The target was bacterial cyclic pyranopterin monophosphate synthase, possibly a single domain of it: MSKLTHLDEQGNARMVDVGGKPVTRRTAVATGRIAMSAEALSAIRDGEVPKGDVLAAARIAGIMAAKKVGELIPLCHPLALDSVSIEFAFDDGGLRATATATLDGKTGVEMEALTATSVALLTIYDMAKAIDKAMTIADIRLLSKTGGKSGDWRAPA

The starting binder was a nanobody, numbered here sequentially rather than by an antibody scheme: QLQLVETGGGLVKPGGSLRLSCVVSGFPLGRGVMAWVRQAPGKELEWVSTIIPALGTTYYEDSVRGRFTISTDNAKNTLYLQMSSLKPEDTAVYYCARIDSTGTRIGLAFDPWGQGTQVTVSS

Predicted complex (target, then binder):
């Protein structure tokens, strides 16, 4: 059933057709990487960073940033996310953060996933910068999104 | 041996205040990421607040923001939760916990946990 709930950008009354749009599970996955010296990487892996637990700090900071996207990104409205998670992987010379955001709803969550990834990487930098100020954050990008009206999307290999 | 011991719970009227304490043994609190979580009767665990002492950063669940304050005393290795403007909905067992960094997987994991302290907000 349709109901009248809002004014549009021109000030006209706008119907929100909650009966015509399916609630679907929307998922977005984003990734990014921080490159660093072998000393910094070892310190993070071994829990020897003077400021403490880098990955725990990065995870909570990224998750919380995703919940605040409506405050940070213009034209993004606040969303009630079902979950945000962040995985970290070590490689030769760096760390990769990969964030997954999900919502049962009618809008996509790609900005939430990208923001979670970005803030997690910034937190890694902030925690470990005393060891390596030359750390470089790069390759922040969307990997996939699913559940939208325009269909699923996946980044090229 | 890692131990977390919560104290400071009790019965309080709506609008009242309590300060919860969590004494940490077996690791330096200032190097961890510390949290308060709670479980109301018949409900799932709910995250309340987190502090990253090394950064001075605090986070709050929306329903407690502006009413609760998380803090640490690193010299005493003690985590605090100052609760004010308490509501009946805040009634729960409150646990302190460390956010576990060993997982490379989804979500927050907490290890270790304390035994909990009961907070009851009632007329």

The site centred on a target helix bearing Ala56, Ala57, Arg59, Ile60 and Met64, with the loop from Gly47 to Asp53 beside it and Met127 nearby. The binder's CDR1 met that loop, while all three CDRs and framework Trp47 lay against the helix. All structures and effects on binding described here were computed predictions, not measurements.

## Round 1: positions 31 and 33

The binder's arginine 31 was changed to histidine and valine 33 to methionine. Arg31 had hydrogen-bonded to the target loop's backbone, and Val33 had rested on target Ala56 and Ala57. The variant ranked far worse than the starting design, which remained the template, the best design so far. It could not be placed reliably, so no contacts explained the loss.

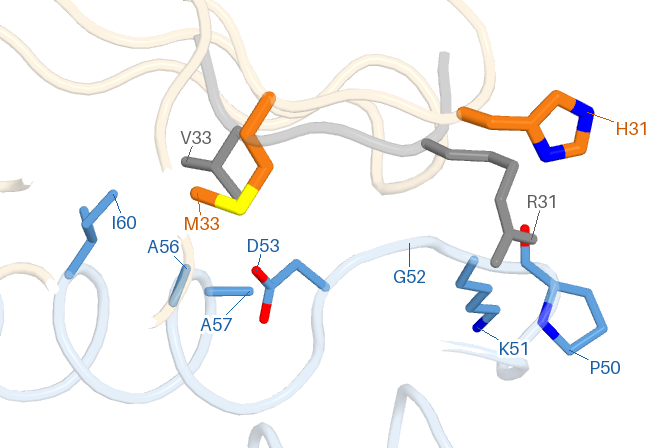
Arginine 31 to histidine and valine 33 to methionine near target Pro50, Asp53 and Ala56, with old side chains gray, new ones orange and target residues blue. Dashes in these pictures mark polar contacts in a single prediction; only those that persist from model to model count as bonds in the text.

## Round 2: positions 33 and 52

Valine 33 and isoleucine 52, which together covered target Ala56, Ala57 and Ile60, both became threonine. Predicted affinity was far lower. No dependable binding mode emerged, though hydroxyl groups plausibly suited this nonpolar patch poorly.

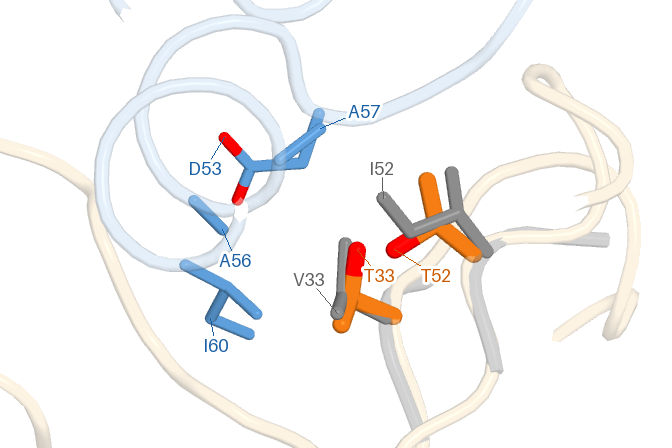
Valine 33 and isoleucine 52 to threonine, beside target Ala56, Ala57 and Ile60.

## Round 3: positions 31 and 100

Arginine 31, bonded to the backbone of target Gly47, Val49 and Pro50, became lysine. Aspartate 100, grazing target Arg59, became serine. This design ranked better and became the template.

Lys31 lost those bonds but kept its contact with target Gly52 and its backbone bond to Asp53, while Ser100 only brushed the helix. These contacts did not explain the gain, and neither change was tested alone.

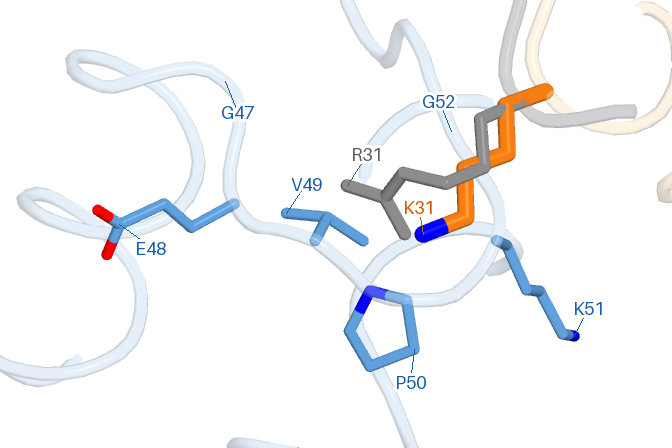
Arginine 31 to lysine, along the target loop from Gly47 to Gly52.

## Round 4: positions 50 and 54

This round changed threonine 50 to tyrosine and alanine 54 to glutamate. They had touched target Ile60 and Lys51, respectively. The result was a poorer predicted binder. Tyr50 additionally reached target Met64, and Glu54 met Lys51 without a salt bridge. The binder shifted and its Ile52 left target Ile60, suggesting that added bulk disturbed the fit.

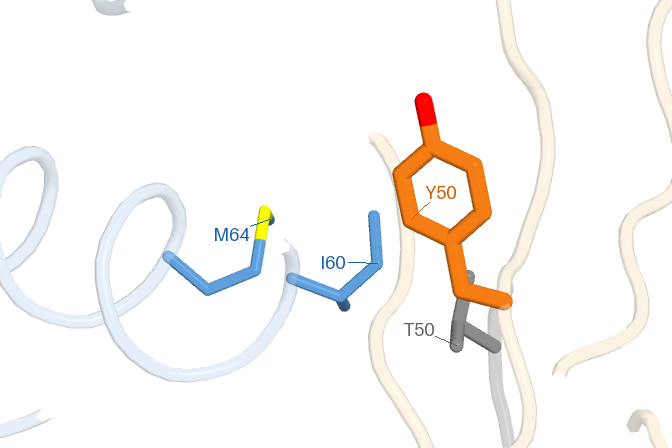
Threonine 50 to tyrosine, with target Ile60 and Met64.

## Round 5: position 52

Isoleucine 52, seated against target Ala57 and Ile60, became phenylalanine. The modelled interface deteriorated sharply. The binder's placement was uncertain, but a rigid aromatic ring may have been too large for this spot.

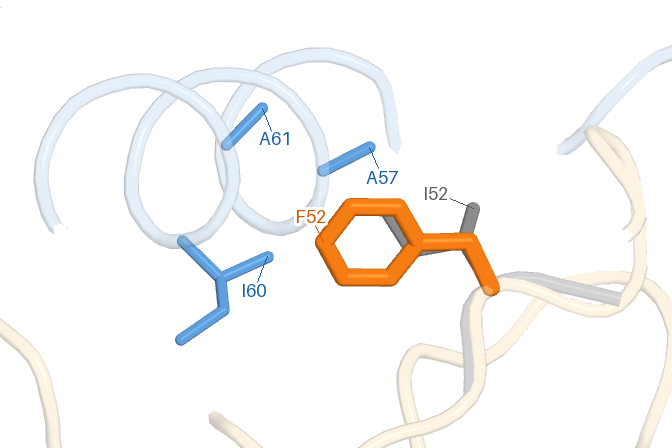
Isoleucine 52 to phenylalanine, overlaid on the template's pose near target Ala57, Ile60 and Ala61.

## Round 6: position 101

Serine 101, which hydrogen-bonded to target Asp53, was changed to valine. The design ranked worse. Val101 still touched Asp53, but its side chain could not hydrogen-bond, suggesting that this position preferred a polar group.

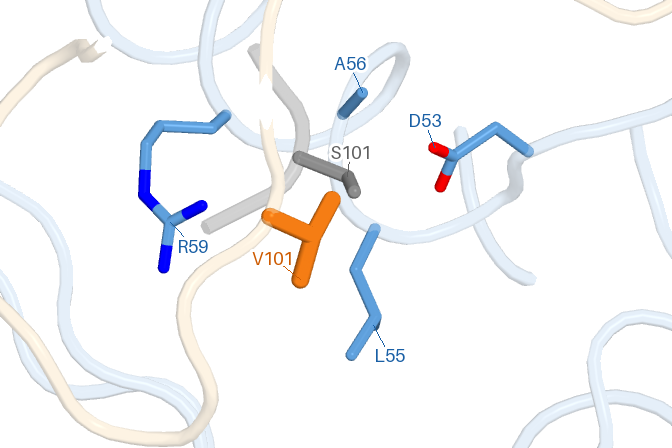
Serine 101 to valine, among target Asp53, Leu55, Ala56 and Arg59.

## Round 7: positions 99 and 107

Isoleucine 99, against target Ile60, became leucine, and glycine 107, skimming target Arg59, Val84 and Ser85, became aspartate. Predicted affinity was essentially unchanged, and the template stayed. Leu99 preserved the hydrophobic contact and Asp107 found no lasting partner, which probably left little to gain or lose.

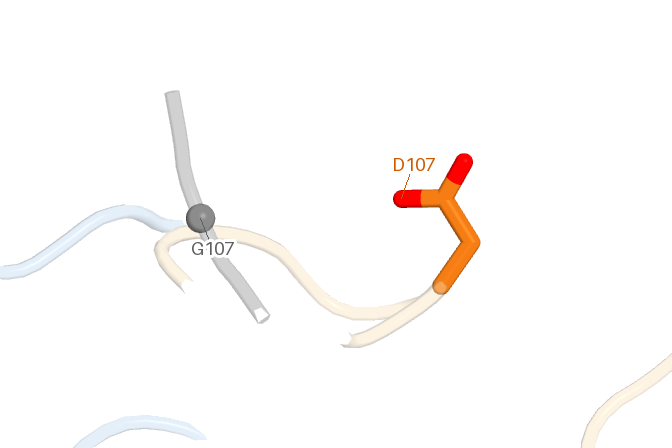
Glycine 107 to aspartate, with the old binder overlaid on the new pose and no target residue near enough to draw.

## Round 8: positions 54 and 105

The changes were alanine 54 to glycine and arginine 105 to lysine. Ala54 had leaned on target Lys51, and Arg105 had made a backbone hydrogen bond to target Ser85. The modelled interface improved, and both changes were carried forward.

Lys105 kept that bond, Gly54 scarcely met Lys51, and a shift brought binder Lys31 against target Pro50. Removing a methyl group may have let the binder settle, although either change could have been responsible.

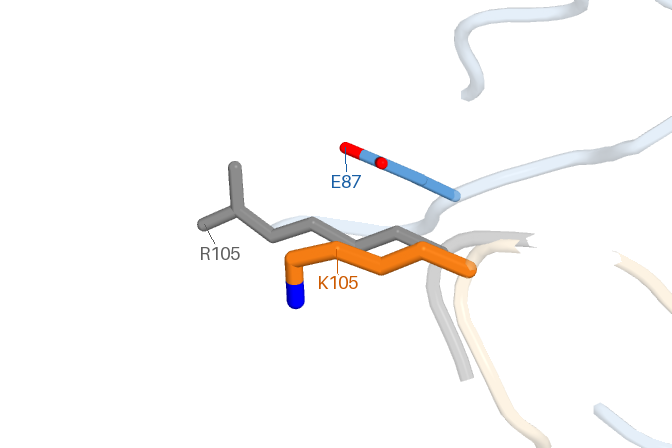
Arginine 105 to lysine, near target Glu87.

## Round 9: positions 54 and 103

Glycine 54 became methionine and glycine 103 became glutamine. They had only brushed target Lys51 and Arg59, respectively. This was a much poorer predicted binder. Met54 pressed against target Lys51 and Gly52, while Gln103 stayed peripheral. The binder moved, bonding Ser101 to target Asp53 but pulling Lys31 off Pro50, perhaps to accommodate the methionine.

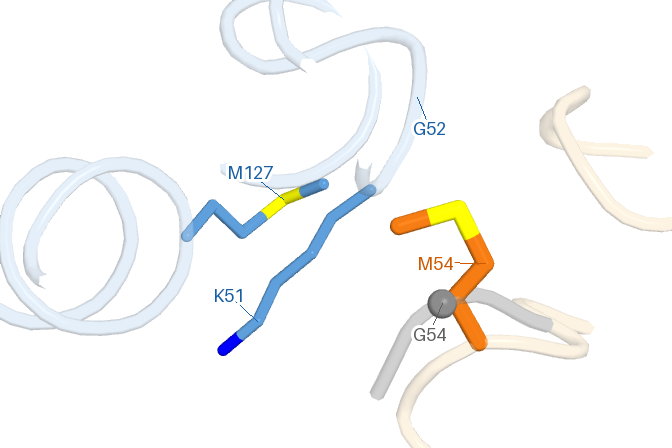
Glycine 54 to methionine, with target Lys51, Gly52 and Met127.

## Round 10: positions 54 and 55

Glycine 54, just reaching target Lys51, reverted to alanine, and leucine 55, lying on target Asp126 and Met127, became valine. Predicted affinity fell steeply. Ala54 regained Lys51, but Val55 reached neither of leucine's partners. In the shifted complex, binder Lys31 and Ile52 lost target Pro50 and Ile60, respectively. Valine was possibly too short, though its effect was not isolated.

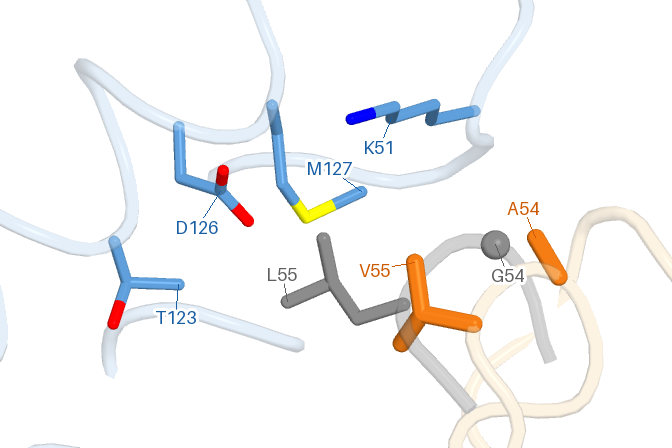
Leucine 55 to valine and glycine 54 to alanine, near target Lys51, Asp126 and Met127.

## Round 11: position 33

Valine 33, nestled on target Ala56 and Ala57, was changed to leucine. The variant ranked far worse. Leu33 touched both alanines, but the binder moved, separating Lys31 from target Gly52 and Asp53, and Ile52 from target Ile60. One extra carbon apparently sufficed to pry neighbouring contacts apart.

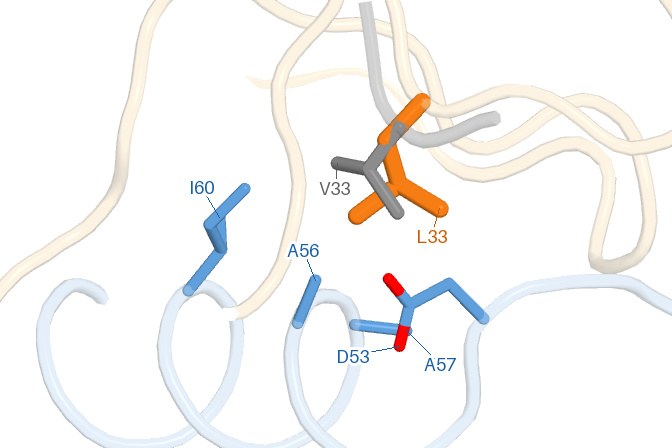
Valine 33 to leucine, facing target Asp53, Ala56, Ala57 and Ile60.

## Round 12: position 52

Isoleucine 52, on target Ala57 and Ile60, became its isomer leucine. Predicted affinity was lower. Leu52 kept both partners and CDR2 gained contacts with the target loop, but binder Lys31, Leu55 and Leu108 lost target Pro50, Met127 and Arg59, respectively. Side-chain shape therefore seemed to matter beyond hydrophobicity.

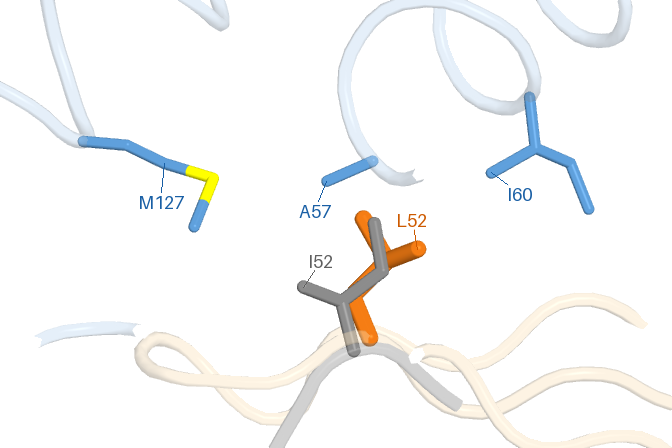
Isoleucine 52 to leucine, with target Ala57, Ile60 and Met127.

## Round 13: positions 54 and 99

Glycine 54 to methionine was paired with isoleucine 99 to alanine. In this template, Gly54 grazed target Lys51, and Ile99 lightly touched target Asp53, Ala56 and Ile60. The modelled interface deteriorated greatly. Met54 reached target Asp53 and Met127, Ala99 only skimmed Ala56, and the displaced binder lost contacts with Pro50, Arg59 and Ala61. Crowding at 54 or a gap at 99 could have been the cause.

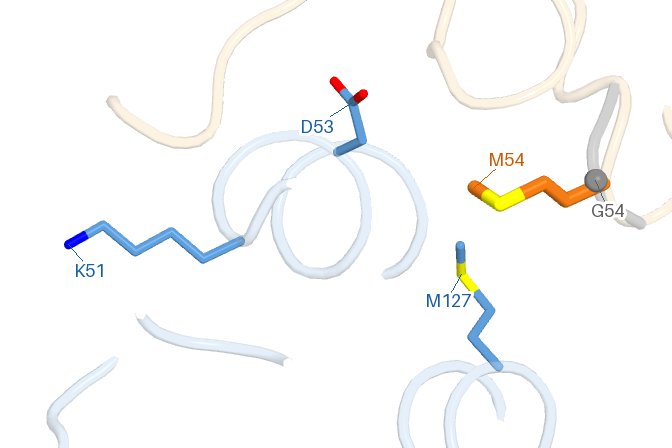
Glycine 54 to methionine, among target Lys51, Asp53 and Met127.

## Round 14: position 101

Serine 101, by now only loosely touching target Asp53, Leu55, Ala56 and Arg59, became arginine. This better predicted binder became the template.

Arg101 hydrogen-bonded to the backbone of target Ile44 and Arg45, lay against target Leu55, and bonded through its own backbone to Arg59. Its length probably carried hydrogen-bond donors to carbonyls beyond serine's reach.

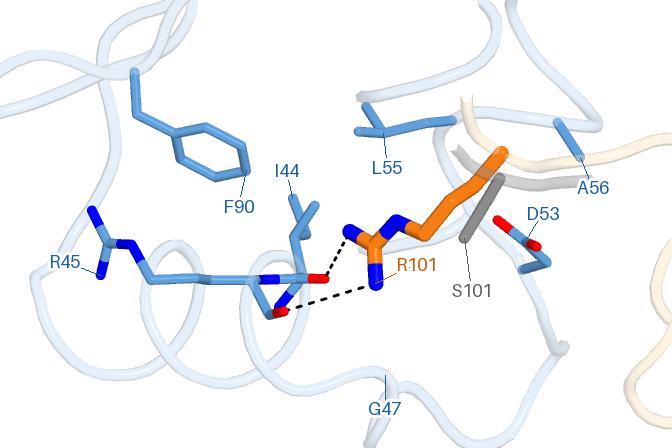
Serine 101 to arginine, with target Ile44, Arg45, Asp53 and Leu55.

## Round 15: positions 54 and 107

Glycine 54 became asparagine and glycine 107 became lysine. The former had brushed target Lys51, the latter target Arg59, Ile63, Val84 and Ser85. The design ranked far worse. Asn54 rested on Lys51, while Lys107 had no stable partner. Binder Arg101 gained a salt bridge to target Asp53, but Lys31 lost Pro50 and Gly52, and Ile52 lost Ile60. Either glycine may have provided needed room or flexibility.

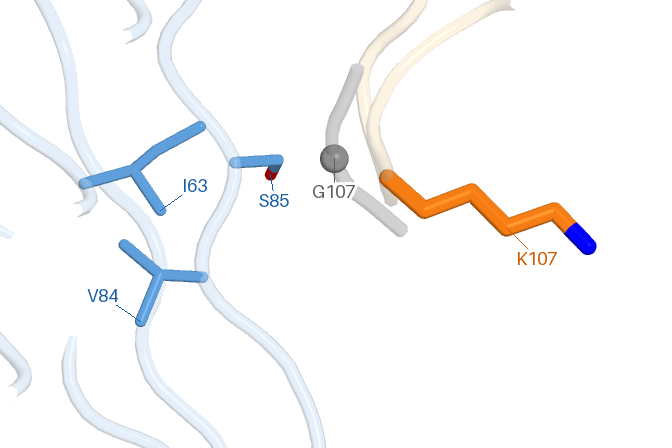
Glycine 107 to lysine, near target Ile63, Val84 and Ser85.

## Round 16: positions 31 and 101

Lysine 31, against target Pro50 and Gly52, became serine, and arginine 101, bonded to target Ile44 and Arg45, became tryptophan. Predicted affinity was much lower. Ser31 retained only the backbone bond to target Asp53. Trp101 contacted target Leu55 and Ala56 and kept the backbone bond to Arg59, but lost those to Ile44 and Arg45. Losses at either position could have contributed.

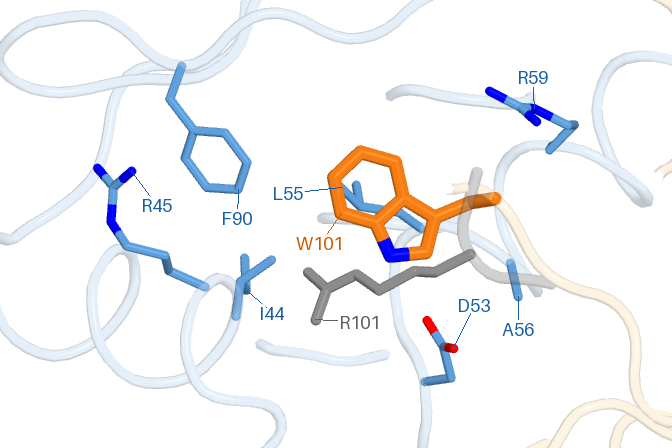
Arginine 101 to tryptophan, among target Ile44, Arg45, Leu55 and Ala56.

## The resulting design

The best design came from round 14: QLQLVETGGGLVKPGGSLRLSCVVSGFPLGKGVMAWVRQAPGKELEWVSTIIPGLGTTYYEDSVRGRFTISTDNAKNTLYLQMSSLKPEDTAVYYCARISRTGTKIGLAFDPWGQGTQVTVSS

It carried arginine 31 to lysine, alanine 54 to glycine, aspartate 100 to serine, serine 101 to arginine and arginine 105 to lysine. It ranked far better than the start, with moderate confidence in its modelled interface.

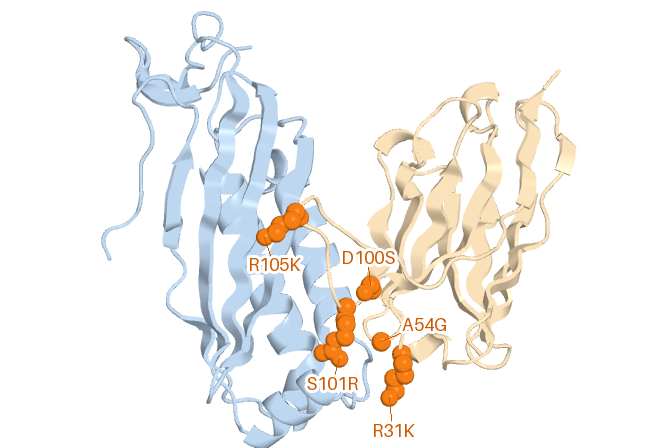
The final complex, with the target pale blue, the binder pale orange and changed side chains as orange spheres.

The predictions favored a closely fitted, largely hydrophobic face against the target helix, built from binder Val33, Trp47, Thr50, Ile52, Tyr59, Ile99 and Leu108. Shape mattered most clearly at Val33 and Ile52, where even leucine ranked worse.

Around that face, they favored a long hydrogen-bond donor at 101, where arginine was the only gain traced to a single change. Paired changes gave weaker support to binder Lys31 on the target loop, glycine at 54, Leu55 reaching target Met127, and Lys105, which in the final model formed a salt bridge with target Glu87.

They disfavored extra bulk at 33 and 52, valine at 101 and, less certainly, any side chain at 54. New local contacts were generally a poor trade when they pulled binder Lys31 or Ile52 away from the target.